Reshaping a Minibinder for a Luciferase-like Domain Protein

A tyrosine on an exposed strand is the most distinctive feature of this site, offering a broad aromatic ring beside a backbone that can still form hydrogen bonds. It belongs to the luciferase-like domain-containing protein of Mycolicibacterium smegmatis, and the binder is a minibinder of 91 residues. Every structure and every change in binding described here is computed by a model that scores predicted interfaces; none is measured.

Target sequence: MLDTARDRFAGAMPGMVTPEYTAIARERLGPDRLLVVGLYVVLDTDADAARETARVPLRFLMGMRSYVNSALRQGFSETDIETLSDDLVDRLVAWGSADDIAKQARQHREAGADHVYLSVLHNDTQPSGVAAARLLAPVLFG

Starting design: MSELIRKVEELLKGGLKMSREERRKNLKEIVRLLNESGIEVENPDEDSPEPVIVSIPKGKFSSMEIFILKQFIGMMAALFLPGKVLIIDEV

Co-folded model of the target and the binder:
């Protein structure tokens, strides 16, 4: 049996949400419950490459009805979801420089997330592991 | 659902009600279980300023298992290491 998030944690782990939807989640949960947001990130300033990397987990998640429904509630069209449009990718995944990623993480914290963790995605050439941590750590808030 | 995921979930069940001593004990056990399963956890020390880095070997776990593991590892950091940055990597 899955945990009852409202009783133990702050309603789970909305992955693939915009900062605006983090704010909605905070409002629905109230001020006292733990809200943890997982942010998928790609360290690559080449937009086409970053988006292609981001689409891998998005394709998996959008195979689940709950994630499709969440995207619809966030204002994405069925076409955005079916095609994994650039707009959908850019708003749900933090890609770019370390500074770009840190800015989006900060937006989620300012929107009410108690903790934002970064899930690093990469292709064969994009930074990962220790290399990614070295780039991200200096610009992140805890 | 794998045995690792079940054990980690159990150690998280106390949530915000856990005492500081219980949190430290459960963090240590989760880190041990993750490392034993091939998921490397670096810098899980609450007193260190360095990021916690968790590396999940993609070939060992299904996409669904990785998705669930990331959520539980995120909750682990939020409950037990709230002042630290958590970075999860798939290798």
């Amino acid at each position: 049996m899955l945990d009852t998030a409202r009783d133990r944690f702050a309603g789970a782990m909305p992955g693939m949400v915009t900062p605006e939807y983090t704010a909605i989640a905070r409002e629905r949960l109230g001020p006292d419950r733990l809200l943890v947001v997982g942010l998928y990130v790609v360290l690559d300033t080449d937009a086409d490459a970053a988006r292609e990397t981001a689409r891998v987990p998005l394709r998996f998640l959008m195979g689940m009805r709950s994630y499709v429904n969440s995207a619809l509630r966030q204002g994405f069209s069925e076409t955005d979801i079916e095609t994994l449009s650039d707009d959908l990718v850019d708003r749900l995944v933090a890609w770019g420089s370390a500074d770009d990623i840190a800015k989006q993480a900060r937006q989620h914290r300012e929107a009410g997330a108690d903790h934002v963790y970064l899930s690093v995605l990469h292709n064969d050439t994009q930074p990962s592991g220790v290399a990614a941590a070295r780039l991200l750590a200096p610009v992140l808030f805890g | 659902m794998s045995e690792l995921i079940r054990k980690v979930e159990e150690l998280l069940k106390g949530g915000l009600k856990m005492s500081r001593e219980e949190r430290r004990k459960n963090l240590k056990e989760i880190v041990r279980l993750l490392n034993e399963s091939g998921i490397e956890v670096e810098n899980p020390d609450e007193d260190s300023p360095e990021p916690v880095i968790v590396s999940i070997p993609k070939g060992k776990f299904s996409s669904m298992e990785i998705f669930i593991l990331k959520q539980f590892i995120g909750m682990m950091a939020a409950l037990f290491l709230p002042g630290k940055v958590l970075i999860i990597d798939e290798v």

The tyrosine is Y117 of the target. In the starting design, the binder's last strand runs alongside it: L86 and I88 cover Y117, and their backbones hydrogen-bond with the target's L118, joined for I88 by V120. Binder helix 3 crosses the neighbouring surface, where M64 meets the target's F60 and M64, F67 meets L61 and Y67, and M75 reaches F9, M13, L34 and V36. Binder I53 and I87 cover the target's A133. The starting design is the first running best, and each design below is compared with the running best of its moment.

1. The first design carries the mutation M1P, at the binder's N-terminus. No change in binding is predicted, and the running best stays as it is. Neither M1 nor P1 holds a steady contact with the target, which probably explains the flat result. Elsewhere, binder E9 forms a salt bridge with the target's R8, but no predicted gain comes with it.

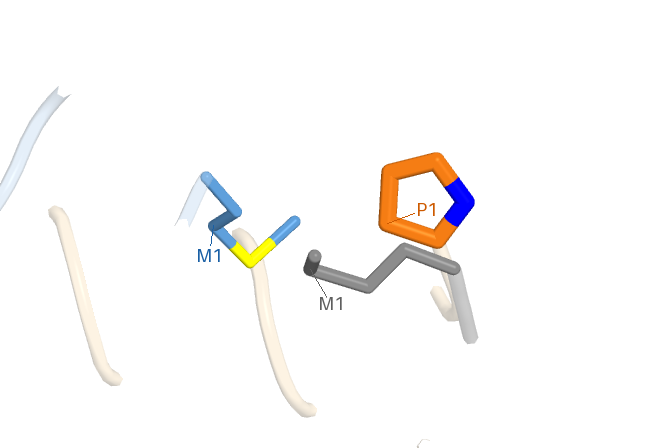
M1P, with the old side chain in gray, the new one in orange and the target's M1 in blue. In every panel, a dashed line is a polar contact in that particular model; some don't hold up in repeat predictions, and the text doesn't count them.

2. E9D shortens an acidic side chain on binder helix 1. It brings a predicted loss and is not carried forward. E9 only grazes the target's M1, L2 and D3, whereas D9 forms a salt bridge with the target's R8. A new pairing of opposite charges would ordinarily be welcome, so the contacts do not explain this loss.

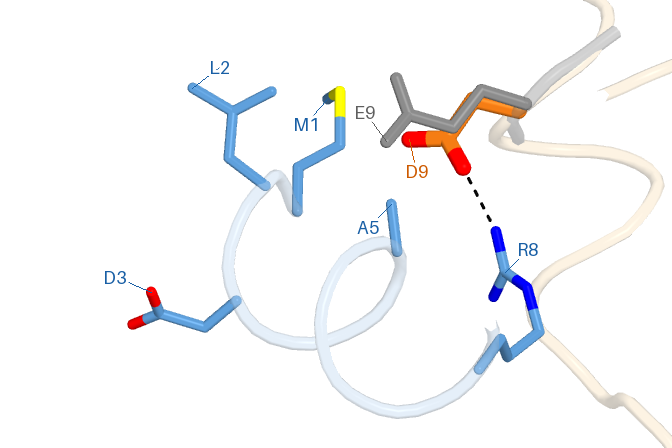
E9D near the target's M1, L2, D3, A5 and R8.

3. In the next design, I53E puts a charged residue on binder strand 2 in place of a greasy one. Predicted binding holds level, and the running best is kept. I53 rests against the target's A133, and so does E53. Glutamate's carbon stem may be enough to cover so small a neighbour. Binder D89 also gains contact with the target's V120 and a hydrogen bond to H122, without any predicted benefit overall.

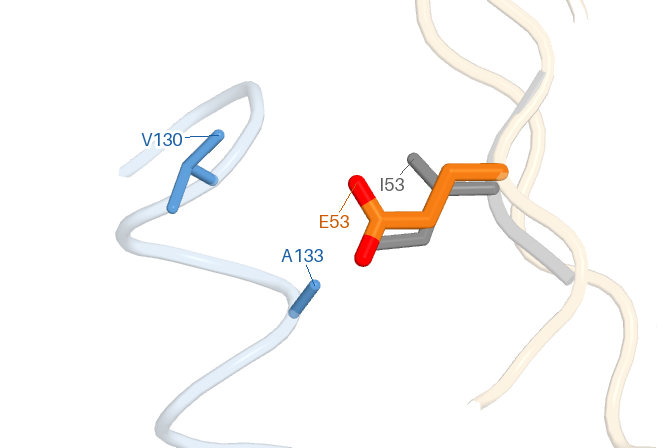
I53E beside the target's V130 and A133.

4. M75L exchanges one hydrophobic side chain for another on binder helix 3. The model sees no real difference, so M75 remains. Methionine touches the target's F9, M13, L34 and V36; leucine keeps F9 and M13 but gives up the other two. The likely reason for the tie is that leucine, though shorter, is still hydrophobic and still covers part of the same patch.

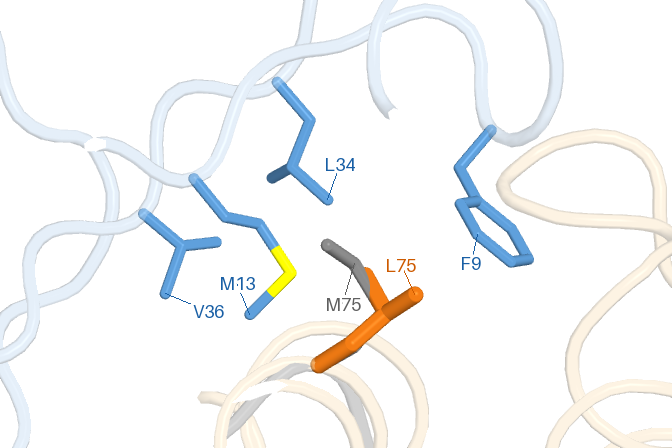
M75L against the target's F9, M13, L34 and V36.

5. L12R places a positive charge on binder helix 1. A predicted loss follows, and the mutation is dropped. L12 has no steady contact with the target in the running best, while R12 just reaches the target's R8. Two positive charges repel, which plausibly accounts for the loss, even though binder E9 now lies against R8 as well.

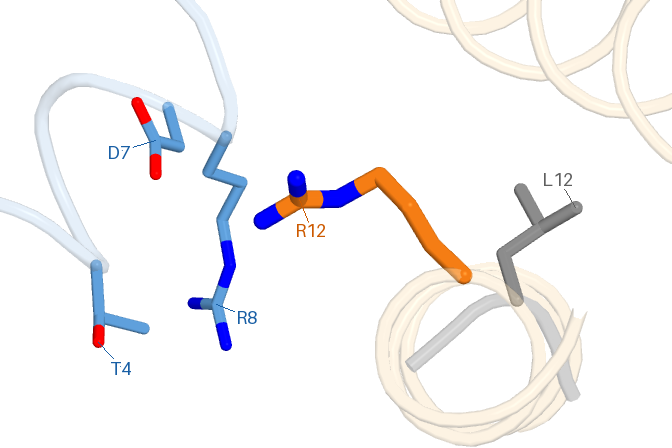
L12R near the target's T4, D7 and R8.

6. M64V trims a long side chain on binder helix 3. The outcome is a predicted loss, and M64 is retained. Methionine sits against the target's F60 and M64; valine holds neither steadily. Valine is probably too short to fill the space. A new contact between binder I53 and the target's V130 does not make up the difference.

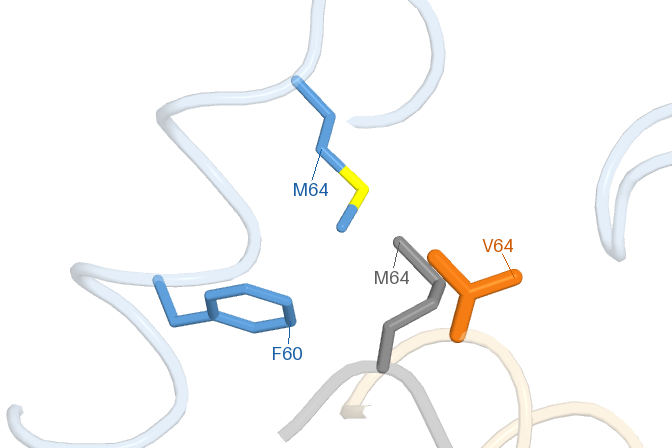
M64V beside the target's F60 and M64.

7. K70S swaps a long, charged side chain on binder helix 3 for a small polar one. Predicted binding is essentially unchanged, and the running best stands. K70 hydrogen-bonds to the target's S119 and lies against it, while its backbone bonds to Y117. S70 does little more than brush Y117. The lost polar contacts may have been worth little because water can satisfy the same groups.

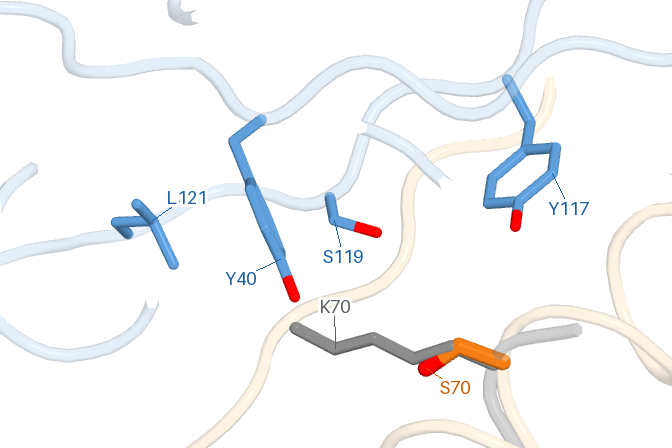
K70S near the target's Y40, Y117, S119 and L121.

8. K28R replaces one positively charged residue with another on binder helix 2. It makes no predicted difference and is not adopted. Neither side chain has a steady contact with the target, and the charge is the same, so there is little here that could alter the interface.

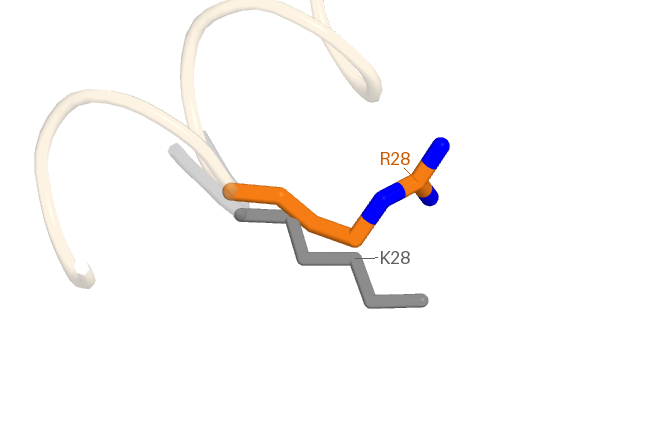
K28R, with no target residue close enough to be drawn.

9. S55D/L86A pairs a mutation on binder strand 2 with one on strand 3. Together they give a predicted gain, and this design becomes the running best. D55 only skims the target's G129, where S55 had no steady contact. A86 gives up the packing of L86 on the target's Y117 but keeps the backbone hydrogen bonds with L118. Binder F67 also picks up the target's M64. These contacts do not explain the gain, and with both mutations made at once, neither can be credited alone.

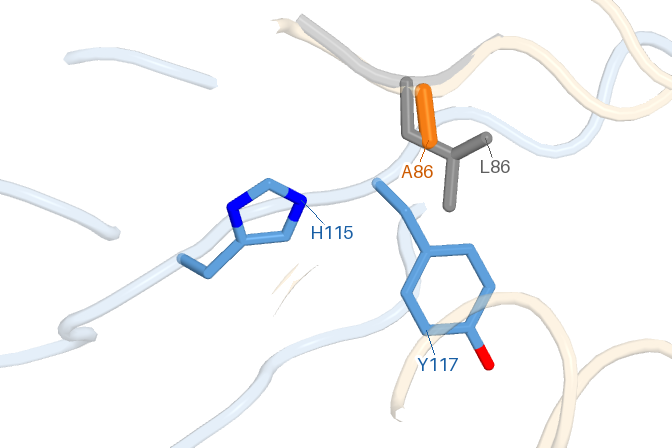
L86A beside the target's H115 and Y117.

10. On that new background, F67L replaces an aromatic ring on binder helix 3 with a smaller aliphatic side chain. A further predicted gain results, and L67 is carried forward. F67 touches the target's F60, L61, M64 and Y67; L67 keeps all but F60. A smaller hydrophobic group may simply be less crowded among these neighbours. Binder M75 also gains contact with the target's V36.

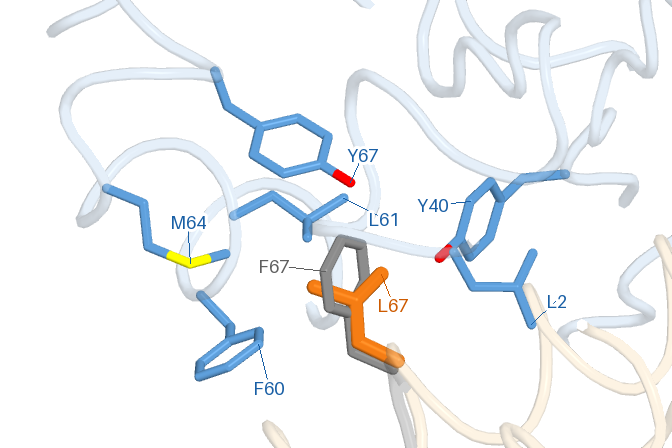
F67L among the target's L2, Y40, F60, L61, M64 and Y67.

11. K70Q/E90R changes two charged binder residues, one on helix 3 and one on strand 3. Predicted binding does not move, and neither mutation is kept. Q70 hydrogen-bonds to the target's Y40 and S119, where K70 bonds to S119 alone. R90 adds hydrogen bonds to the same two residues and covers L121, while its backbone still bonds to H122. Against this, binder V85 loses L118, D89 loses V120, and K13 comes close to the like-charged R8. The gains and losses may cancel.

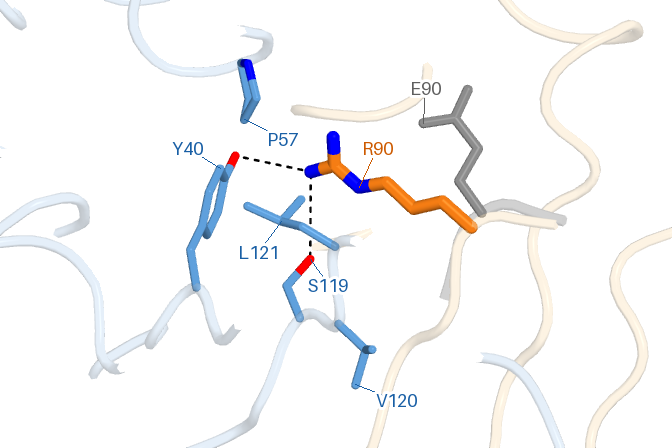
E90R near the target's Y40, P57, S119, V120 and L121.

12. M64E puts a negative charge on binder helix 3. It causes a predicted loss, and M64 stays. Methionine lies against the target's F60 and M64, but glutamate merely skims F60. A charged group is a poor partner for two hydrophobic side chains, which is the probable reason.

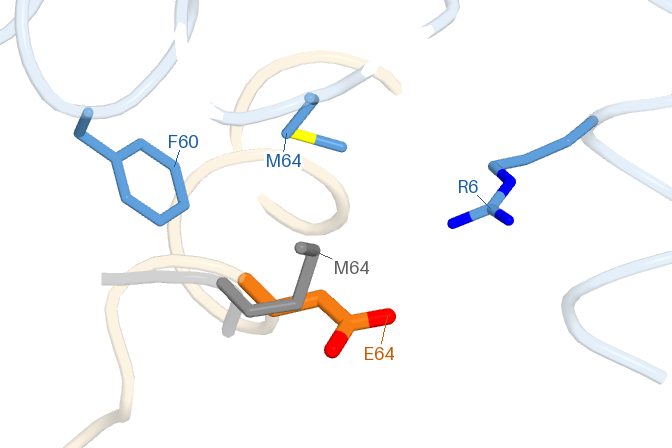
M64E near the target's R6, F60 and M64.

13. K70F sets a large aromatic ring at a polar position on binder helix 3. A large predicted loss follows, and the mutation is rejected. F70 rests on the target's Y40 and S119 but cannot keep K70's side-chain hydrogen bond to S119. Losing that bond is unlikely to be the whole cause, since K70S lost it at no predicted cost; the bulky, greasy ring itself is the likelier problem. Binder V85 also loses L118, and K13 nears R8, yet both shifts accompanied the neutral K70Q/E90R.

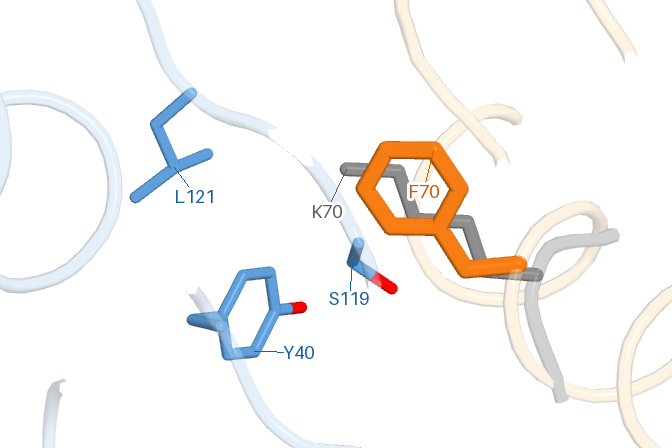
K70F against the target's Y40, S119 and L121.

14. E9A removes the acidic group from binder helix 1. No predicted change results, and E9 remains. In the running best E9 has no steady contact with the target, and A9 has none either, so little is at stake at this position. Binder P51 loses its contact with the target's F141, apparently without consequence.

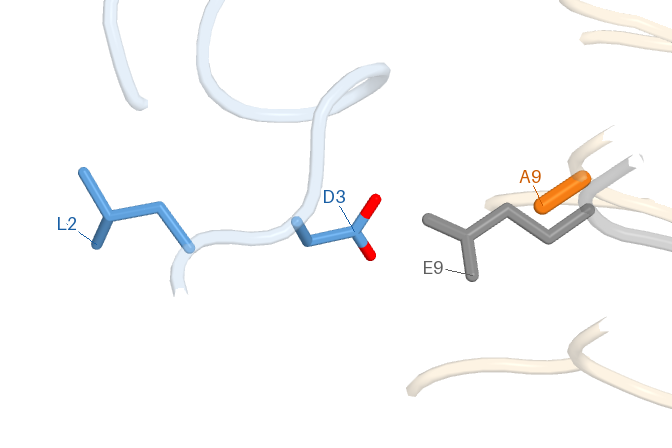
E9A near the target's L2 and D3.

15. D89S replaces a charged side chain on binder strand 3 with a small neutral one. It earns a predicted gain and becomes the running best. D89 touches the target's V120, S128 and G129, and its side chain hydrogen-bonds to the backbone of G129. S89 keeps S128 and that hydrogen bond. None of the three neighbours offers a positive charge, so serine may do the same job without burying an unpaired negative one.

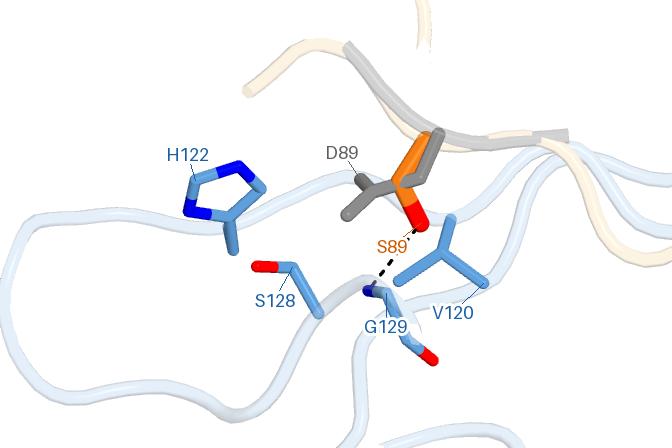
D89S beside the target's V120, H122, S128 and G129.

16. A77K/A86V lengthens one side chain on binder helix 3 and one on strand 3. The prediction is level, and the running best is unchanged. K77 lies along the target's H115, which A77 only grazes, and V86 regains contact with Y117 while keeping the backbone bonds to L118. Binder E9 also meets R8, and L79 meets F9. In exchange, Q71 loses M13, M75 loses L34 and A78 loses V36, so the new contacts may only offset the old.

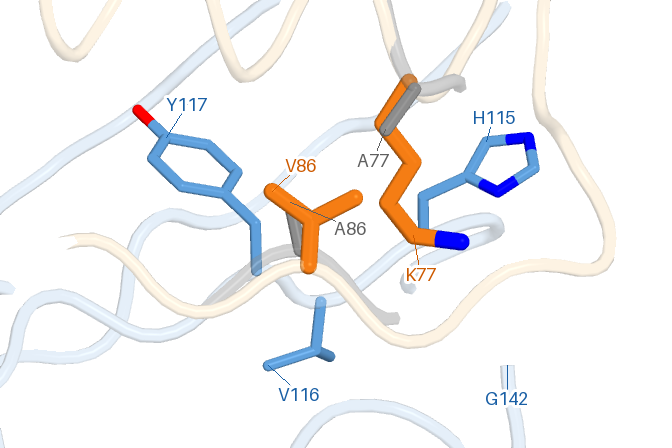
A86V and A77K near the target's H115, V116, Y117 and G142.

The best design overall is therefore the one that D89S completed, carrying S55D, L86A, F67L and D89S. Its predicted gain over the starting design is large.

Final design: MSELIRKVEELLKGGLKMSREERRKNLKEIVRLLNESGIEVENPDEDSPEPVIVDIPKGKFSSMEILILKQFIGMMAALFLPGKVAIISEV

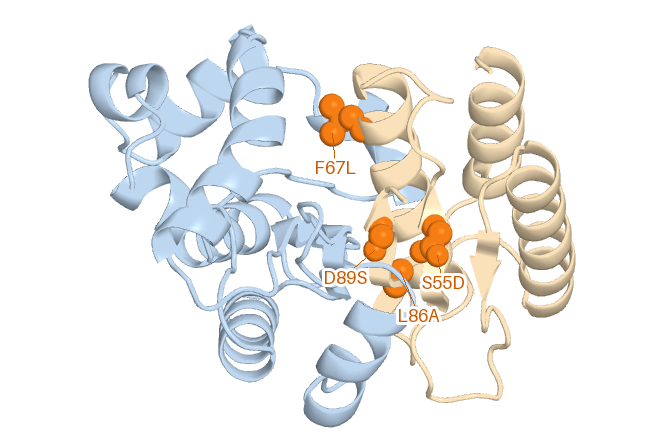
The whole final complex, with the target in pale blue, the binder in pale orange and the side chains that differ from the start as orange spheres.

What this target wants, as far as the predictions go, is a hydrophobic helix beside a well-paired strand. On the helix, position 64 favors a long, uncharged side chain such as methionine against the target's F60 and M64; valine and glutamate both lose. Position 67 favors leucine over phenylalanine beside L61 and Y67. Position 75 accepts methionine or leucine. Position 70, near S119, tolerates lysine or serine, and glutamine when paired with E90R, but a large aromatic ring should be avoided.

On the strand, the backbone bonds of positions 86 and 88 to L118 and V120 persist in the final design, with I88 covering Y117 and I87 covering A133 and L136. Alanine suffices at 86, though its own share of the gain is unresolved because it arrived with S55D. Position 89 favors a small, neutral, hydrogen-bonding residue such as serine near S128 and G129. Near the target's R8, the predictions disfavor arginine at position 12. Position 9 is less clear: glutamate and alanine come out level, while the loss with aspartate remains unexplained.